The starting design was a nanobody that sat against a mostly loop-built patch of a Rieske (2Fe-2S) protein from Alphaproteobacteria. Every structure and binding effect described here came from computation, and none was measured.

Target sequence: MKELFVAAENEIADGGRKVVATGGVEIGVFRSDGNYYAWRNECPHQGGPVCQGVMTRKVEERLDGERKSSGIHYAADGHRNIVCPWHGYEFDMKTGRHVGHAATRLRGYQVKVRDGAVYVVLPA

Starting nanobody: EVQLVESGGGLVQTGDSLRLSCAASGSDFSKDIFAWFRQAPGKQRELVARVTSSGSTLYADFAKVRFTISRDTAKQTVYLQMSSLRPEDTAVYYCAVRSGRRTYWGQGTQVTVSS

Here is the predicted structure of the unmutated complex.
């Protein structure tokens, strides 16, 4: 296993991202609520640059205690989805799962934060 | 072989409009998907807008109100109409096409918006 330096923590704003490249692979590192998520910049549909696509706010339907809809609203924590540029496949930024078919997912990487710097763990 | 040549960039002032063009030789407009990306100094390349062969569009949030992507099959050209330009729109703008499973990129055209 090896570590790829991505950025200092302050270089990736909350709700922001950075794409890094190594050995012919591109990896997008996203920040949300102080946490980091790393996804391969390759849409599982047909290889599009998903990490350079559109970041949209996640839409949720709130249910009351009787499971009645109280409307549609944006997720409270600023949660984002990622929309691939080519065919519009949309993935949850935190889980990497396709919003309409959870078995379809982005390839993920472990993120480490050490001494104020962000790293992605790569297989050796 | 697909080739993309961007034009229409330049120096403009805040509030101006500008239309970028992308001449797309060798592409198949009935199948291929076209996009504009941009890369500002010190930032990552990001999608601006994309249009499918059926005319379906996708815009980045910053572009939804102010920018329009379009295409002209007869001229084999893709356009990006930009209005109400702001200094933060300063970037190199790249045309891209997805043909089959390959992505082809133009050389880019510089847009500079002075305050």

Numbering runs sequentially along each chain, with no antibody scheme applied. The nanobody gathered around the target's W86, touching it with I33 and A35 of CDR1, framework F37, and R98 and T103 of CDR3. Its R50, in CDR2, hydrogen-bonded to the backbone of target P85 and W86, while R98 and R101 reached target Q46. Further out, binder L47 made a backbone-to-backbone hydrogen bond with target Q52, binder L58 lay against target V54 and V83, and binder Q44 met target K18. Each candidate was made by mutating the reference, meaning the best nanobody up to that point, and was compared with it.

The first candidate was I33L+Y59W. I33 had rested on the target's W86 and H87, and Y59 in CDR2 had only grazed its V54. The pair seemed to enhance predicted affinity, and it became the reference. L33 and W59 kept the same partners, although binder R50 lost its hydrogen bond to target P85. Leucine branches farther from the backbone than isoleucine and may have fitted the two rings better, but the contacts did not explain the gain.

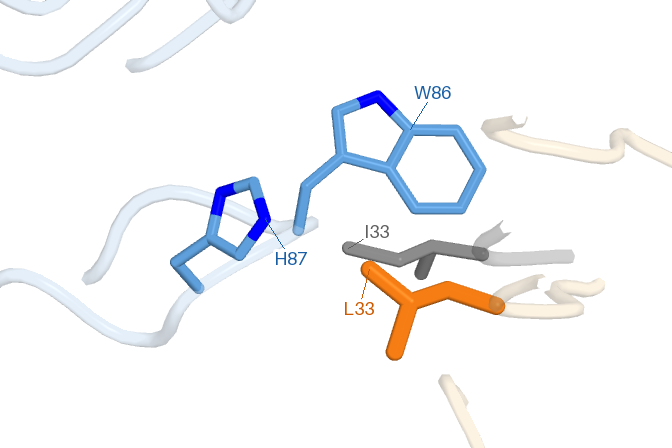
I33L beside target W86 and H87, with the old side chain in gray, the new one in orange and target residues in blue. Dashes in these pictures mark polar contacts in a single prediction; the text counts only contacts that most of the models share.

Next came R50V+W59F. R50 had lain against target W86 and bonded to its backbone, while W59 brushed target V54. Predicted engagement with the target faded sharply, and no reliable pose emerged. Valine is short and has no side-chain hydrogen-bond donor, so losing arginine's reach to the backbone was a plausible cause, though W59F may have contributed.

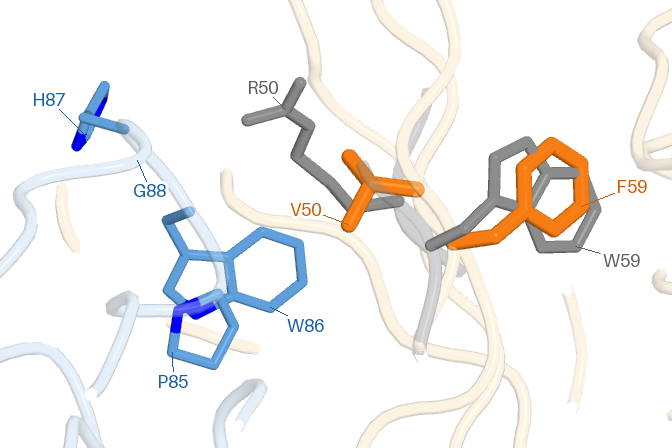
R50V+W59F overlaid on the earlier pose, with target P85, W86, H87 and G88.

In T52D+S54K+R98K, the two CDR2 positions had no lasting target contact, whereas R98 had touched target W86 and bonded to the backbone of target Q46. The computed effect on binding was strongly favorable, and all three mutations were carried forward. K98 hydrogen-bonded to Q46 and lay against Q46, W86 and H87. Binder R101 gained a bond to the backbone of target H45, and binder T103 gained one to W86. Binder F37 traded W86 for target Q52, and L58 left target V54 and V83. The slimmer lysine may have let CDR3 settle more closely. D52 and K54 remained off the interface, but an indirect contribution could not be excluded.

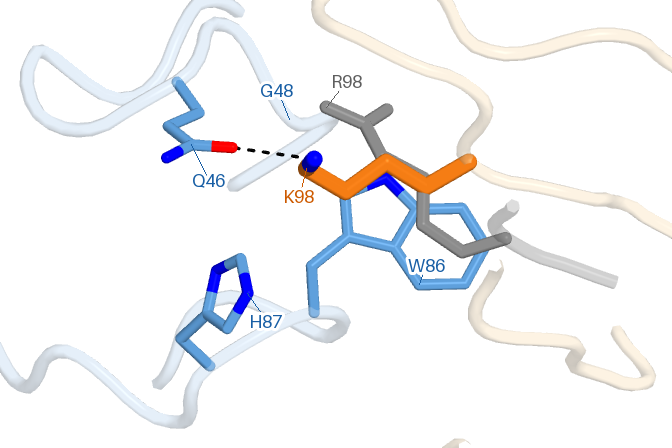
R98K with target Q46, G48, W86 and H87.

R50K+G100T+R101Y followed. R50 was by now bonded to the backbone of both target P85 and W86 again, G100 skimmed target Q46, and R101 lay along Q46 while bonding to the H45 backbone. The combination appeared to diminish predicted affinity greatly, leaving the placement uncertain. Lysine keeps the charge but lacks arginine's broad fan of donors, and tyrosine is a poor geometric substitute for it, so both backbone grips may have suffered.

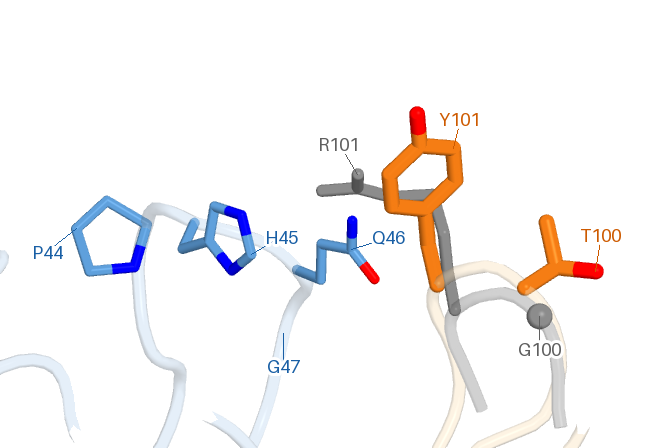
R101Y and G100T near target P44, H45, Q46 and G47.

K98G+R101M+T103L changed the CDR3 residues that hydrogen-bonded to the target's Q46, H45 and W86, respectively. Modelled engagement fell steeply, without a dependable pose. None of the new side chains can donate a hydrogen bond, and glycine also gives up lysine's packing. This suggested that the patch needed polar partners as well as nonpolar cover.

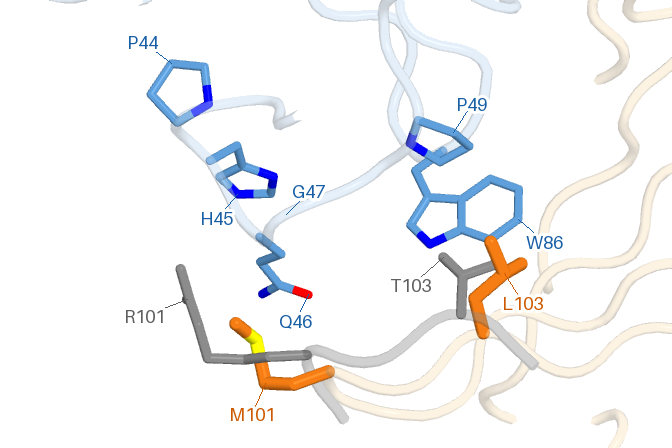
R101M and T103L with target P44, H45, Q46, G47, P49 and W86.

L33R+T103Y replaced two neighbors of target W86: the leucine that leaned on it and the threonine that bonded to it. The predicted effect was strongly unfavorable, and the complex could not be placed with confidence. A long, charged arginine and a bulky tyrosine may have crowded the tryptophan. Tyrosine does retain a hydroxyl, but holds it much farther out than threonine does.

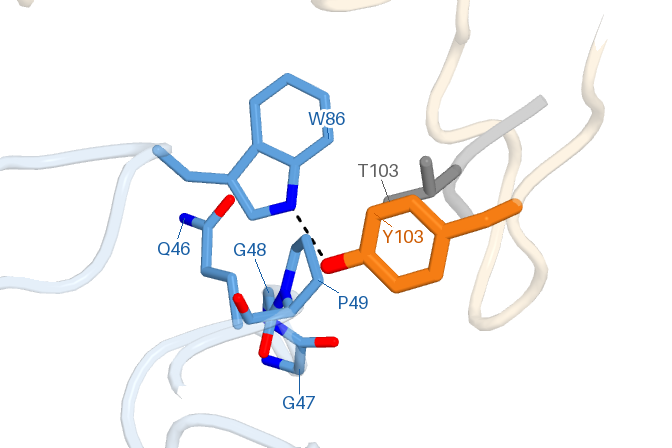
T103Y with target Q46, G47, G48, P49 and W86.

The next candidate was L58I+W59Y+K98W. L58 had rested on target P85, W59 had grazed target V54, and K98 had lain against target Q46, W86 and H87, bonding to Q46. These mutations seemed to weaken predicted affinity a great deal. W98 touched the same residues but made no hydrogen bond, and binder R101 lost its hold on both H45 and Q46. I58 made only glancing contacts around P85, and Y59 still brushed V54. The large indole may have disturbed the polar arrangement of CDR3.

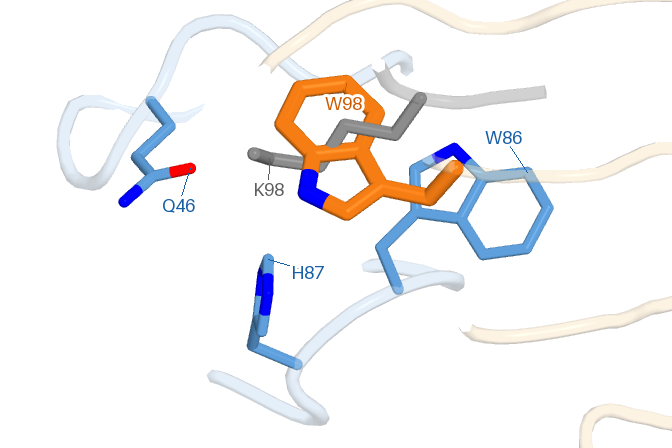
K98W with target Q46, W86 and H87.

L33S+L58F altered the leucines sitting on target W86 and P85, respectively. Computed engagement dropped heavily, and no trustworthy pose was found. Serine would offer the tryptophan little nonpolar surface, while phenylalanine may have been too large beside the proline. Either could have been responsible.

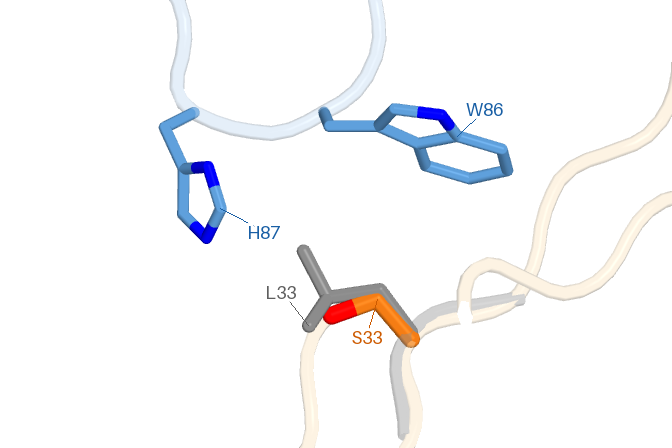
L33S overlaid on the earlier pose, with target W86 and H87.

In L33R+R101E+T103L, the old L33 and T103 had flanked target W86, and R101 had bonded to the backbone of target H45. The modelled effect on binding was very unfavorable, with the pose unresolved. Glutamate cannot donate to a backbone carbonyl as arginine can, and leucine lacks threonine's hydroxyl. Those losses, together with a new charge beside W86, offered a likely explanation.

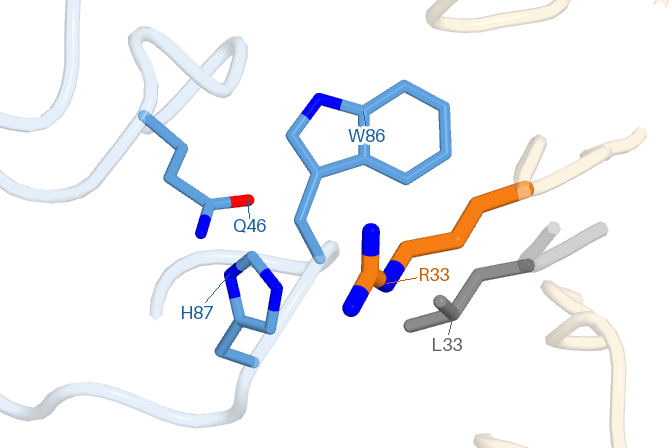
L33R with target Q46, W86 and H87.

W59F+A96I+R101G involved the light touch of W59 on target V54, the contact A96 in CDR3 now made with target W86, and the hold of R101 on target H45 and Q46. Predicted affinity appeared to fall a long way, and no convincing pose remained. Glycine removed the side chain that reached H45, and isoleucine may not have fitted the space alanine occupied.

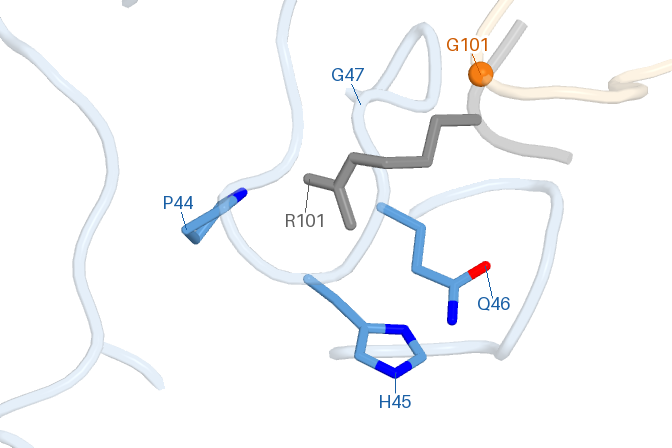
R101G overlaid on the earlier pose, with target P44, H45, Q46 and G47.

L33F+A96Y put aromatic rings at two positions that had both touched target W86. The variant's predicted engagement faded markedly, and its placement was uncertain. Aromatic stacking needs room and the right angle, and W86 was already closely surrounded, so crowding was a reasonable guess.

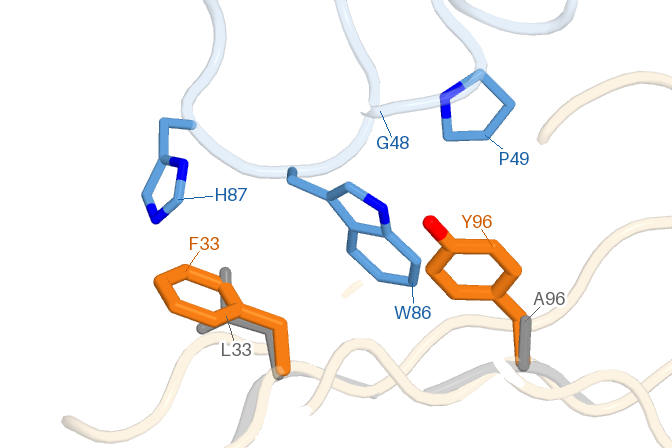
L33F+A96Y overlaid on the earlier pose, with target G48, P49, W86 and H87.

Then came L33N+R50H+R101P. L33 had leaned on target W86, R50 had bonded to the target backbone at P85 and W86, and R101 had done so at H45. The computed effect was heavily unfavorable, with no pose that could be relied on. Histidine is shorter than arginine, proline donates no hydrogen bond and restricts the loop, and asparagine is a polar substitute for leucine. Several supports had probably gone at once.

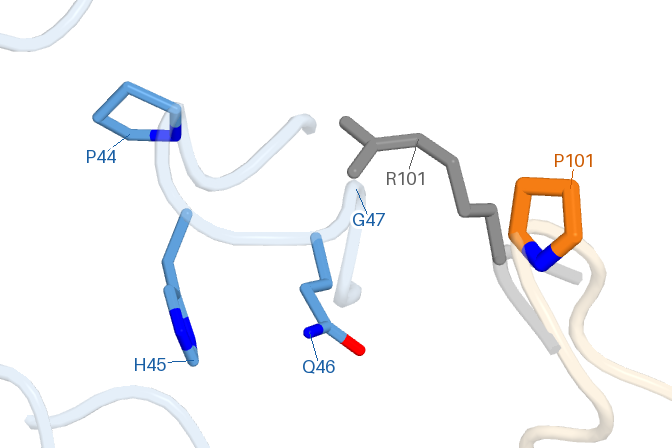
R101P overlaid on the earlier pose, with target P44, H45, Q46 and G47.

S53E+S99Q changed a serine in CDR2 and another in CDR3, neither in steady contact with the target. The pair seemed to enhance predicted affinity and became the new reference. E53 and Q99 also stayed clear of the target, while binder L33 regained contact with target H87. A subtle shift in the loops was possible, but the contacts gave no clear reason for the gain.

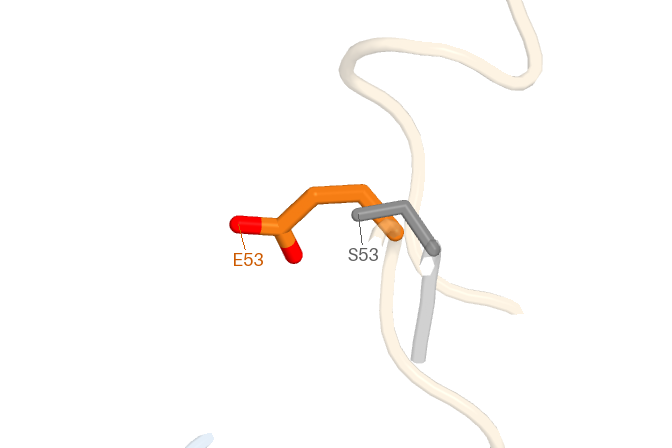
S53E, with no target residue close enough to be drawn.

In L33H+L58I+R101K, L33 had covered target W86 and H87, L58 had rested on target P85, and R101 had held target H45 and Q46. Modelled engagement weakened greatly. H33 kept both partners and even added a bond to the W86 backbone, but I58 only skimmed the P85 region. K101 still touched Q46 without bonding to H45. Positive charge alone apparently did not reproduce the arginine's grip, and the new bond from H33 did not rescue the combination.

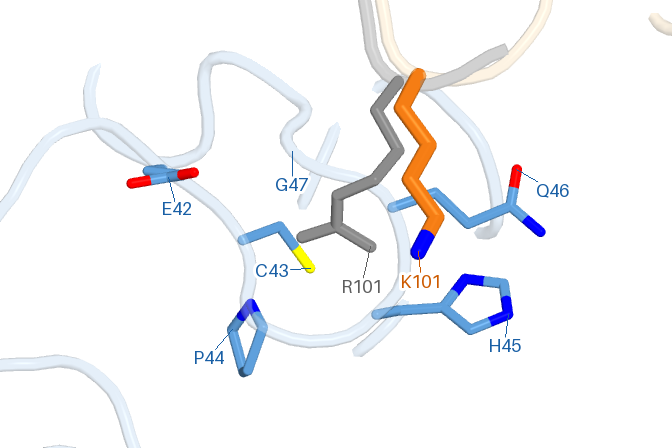
R101K with target E42, C43, P44, H45, Q46 and G47.

R101T+T103A shortened the side chains that had bonded to the target's H45 backbone and to its W86. The predicted effect on binding was strongly unfavorable. T101 had no steady contact, A103 only grazed W86, and binder A96 lost W86 too. Binder F37 moved from target Q52 back to W86, while binder Q44 and L58 picked up target V19 and V54. Those contacts apparently could not make up for the loosened CDR3.

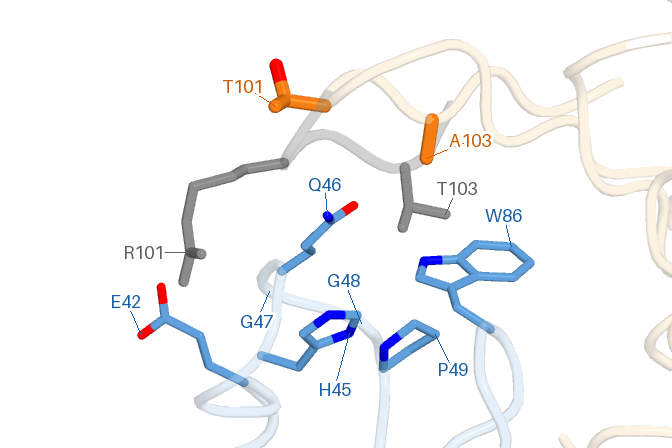
R101T+T103A with target E42, H45, Q46, G47, G48, P49 and W86.

L58V+A96R+G100L changed residues that had rested on target P85, touched target W86 and brushed target Q46, respectively. The set appeared to diminish predicted affinity severely, and no credible pose emerged. Arginine may have been too large beside W86, valine too short for P85, or leucine too restrictive where glycine had let the loop bend.

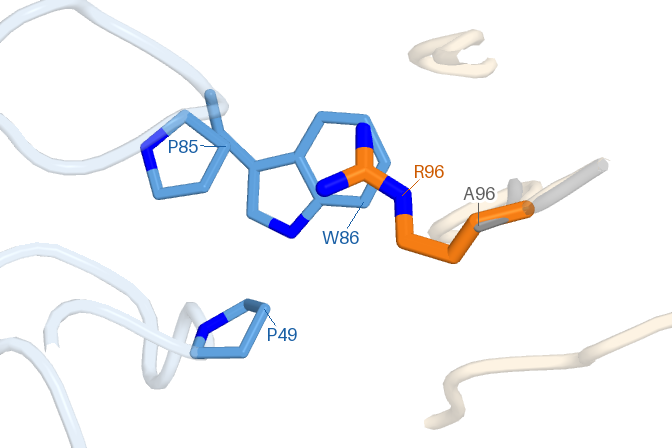
A96R overlaid on the earlier pose, with target P49, P85 and W86.

The best design overall was therefore the S53E+S99Q candidate, carrying I33L+T52D+S53E+S54K+Y59W+R98K+S99Q relative to the start. Its predicted binding was far better than the starting nanobody's, and its interface was modelled with confidence.

Final nanobody: EVQLVESGGGLVQTGDSLRLSCAASGSDFSKDLFAWFRQAPGKQRELVARVDEKGSTLWADFAKVRFTISRDTAKQTVYLQMSSLRPEDTAVYYCAVKQGRRTYWGQGTQVTVSS

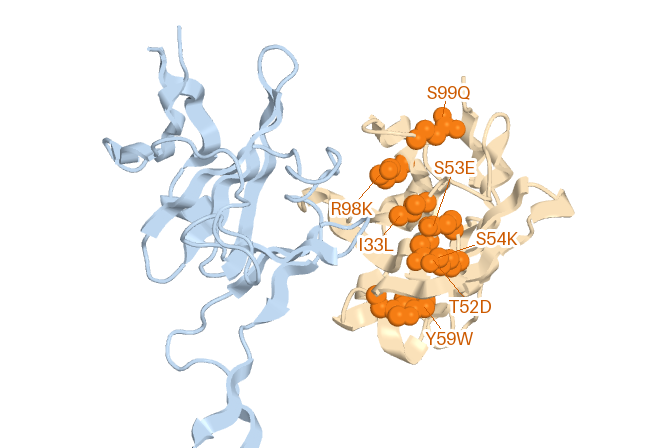
The whole final complex, with the target in pale blue, the binder in pale orange and side chains that differ from the start as orange spheres.

Every candidate combined mutations, so the preferences at single positions remain inferences. The predictions favored a close, mostly nonpolar fit around the target's P85, W86 and H87, with leucine at binder positions 33 and 58, small alanines at 35 and 96, and framework F37 and L47 against P85. They also favored well-placed hydrogen bonds: binder R50 to the P85 and W86 backbone, K98 to Q46, R101 to the H45 backbone, and T103 to W86. At the rim, binder L47 and Q44 bonded to the backbone of target Q52 and V19.

Polar or charged residues at binder positions 52, 53, 54 and 99, away from the interface, were compatible with predicted gains. The changes to avoid, going by the predictions, were added bulk at 96, 98 or 103, polar or aromatic residues at 33, swapping out L58, and replacing R50, R101 or T103. Even lysine in place of either arginine appeared only in candidates that fared much worse.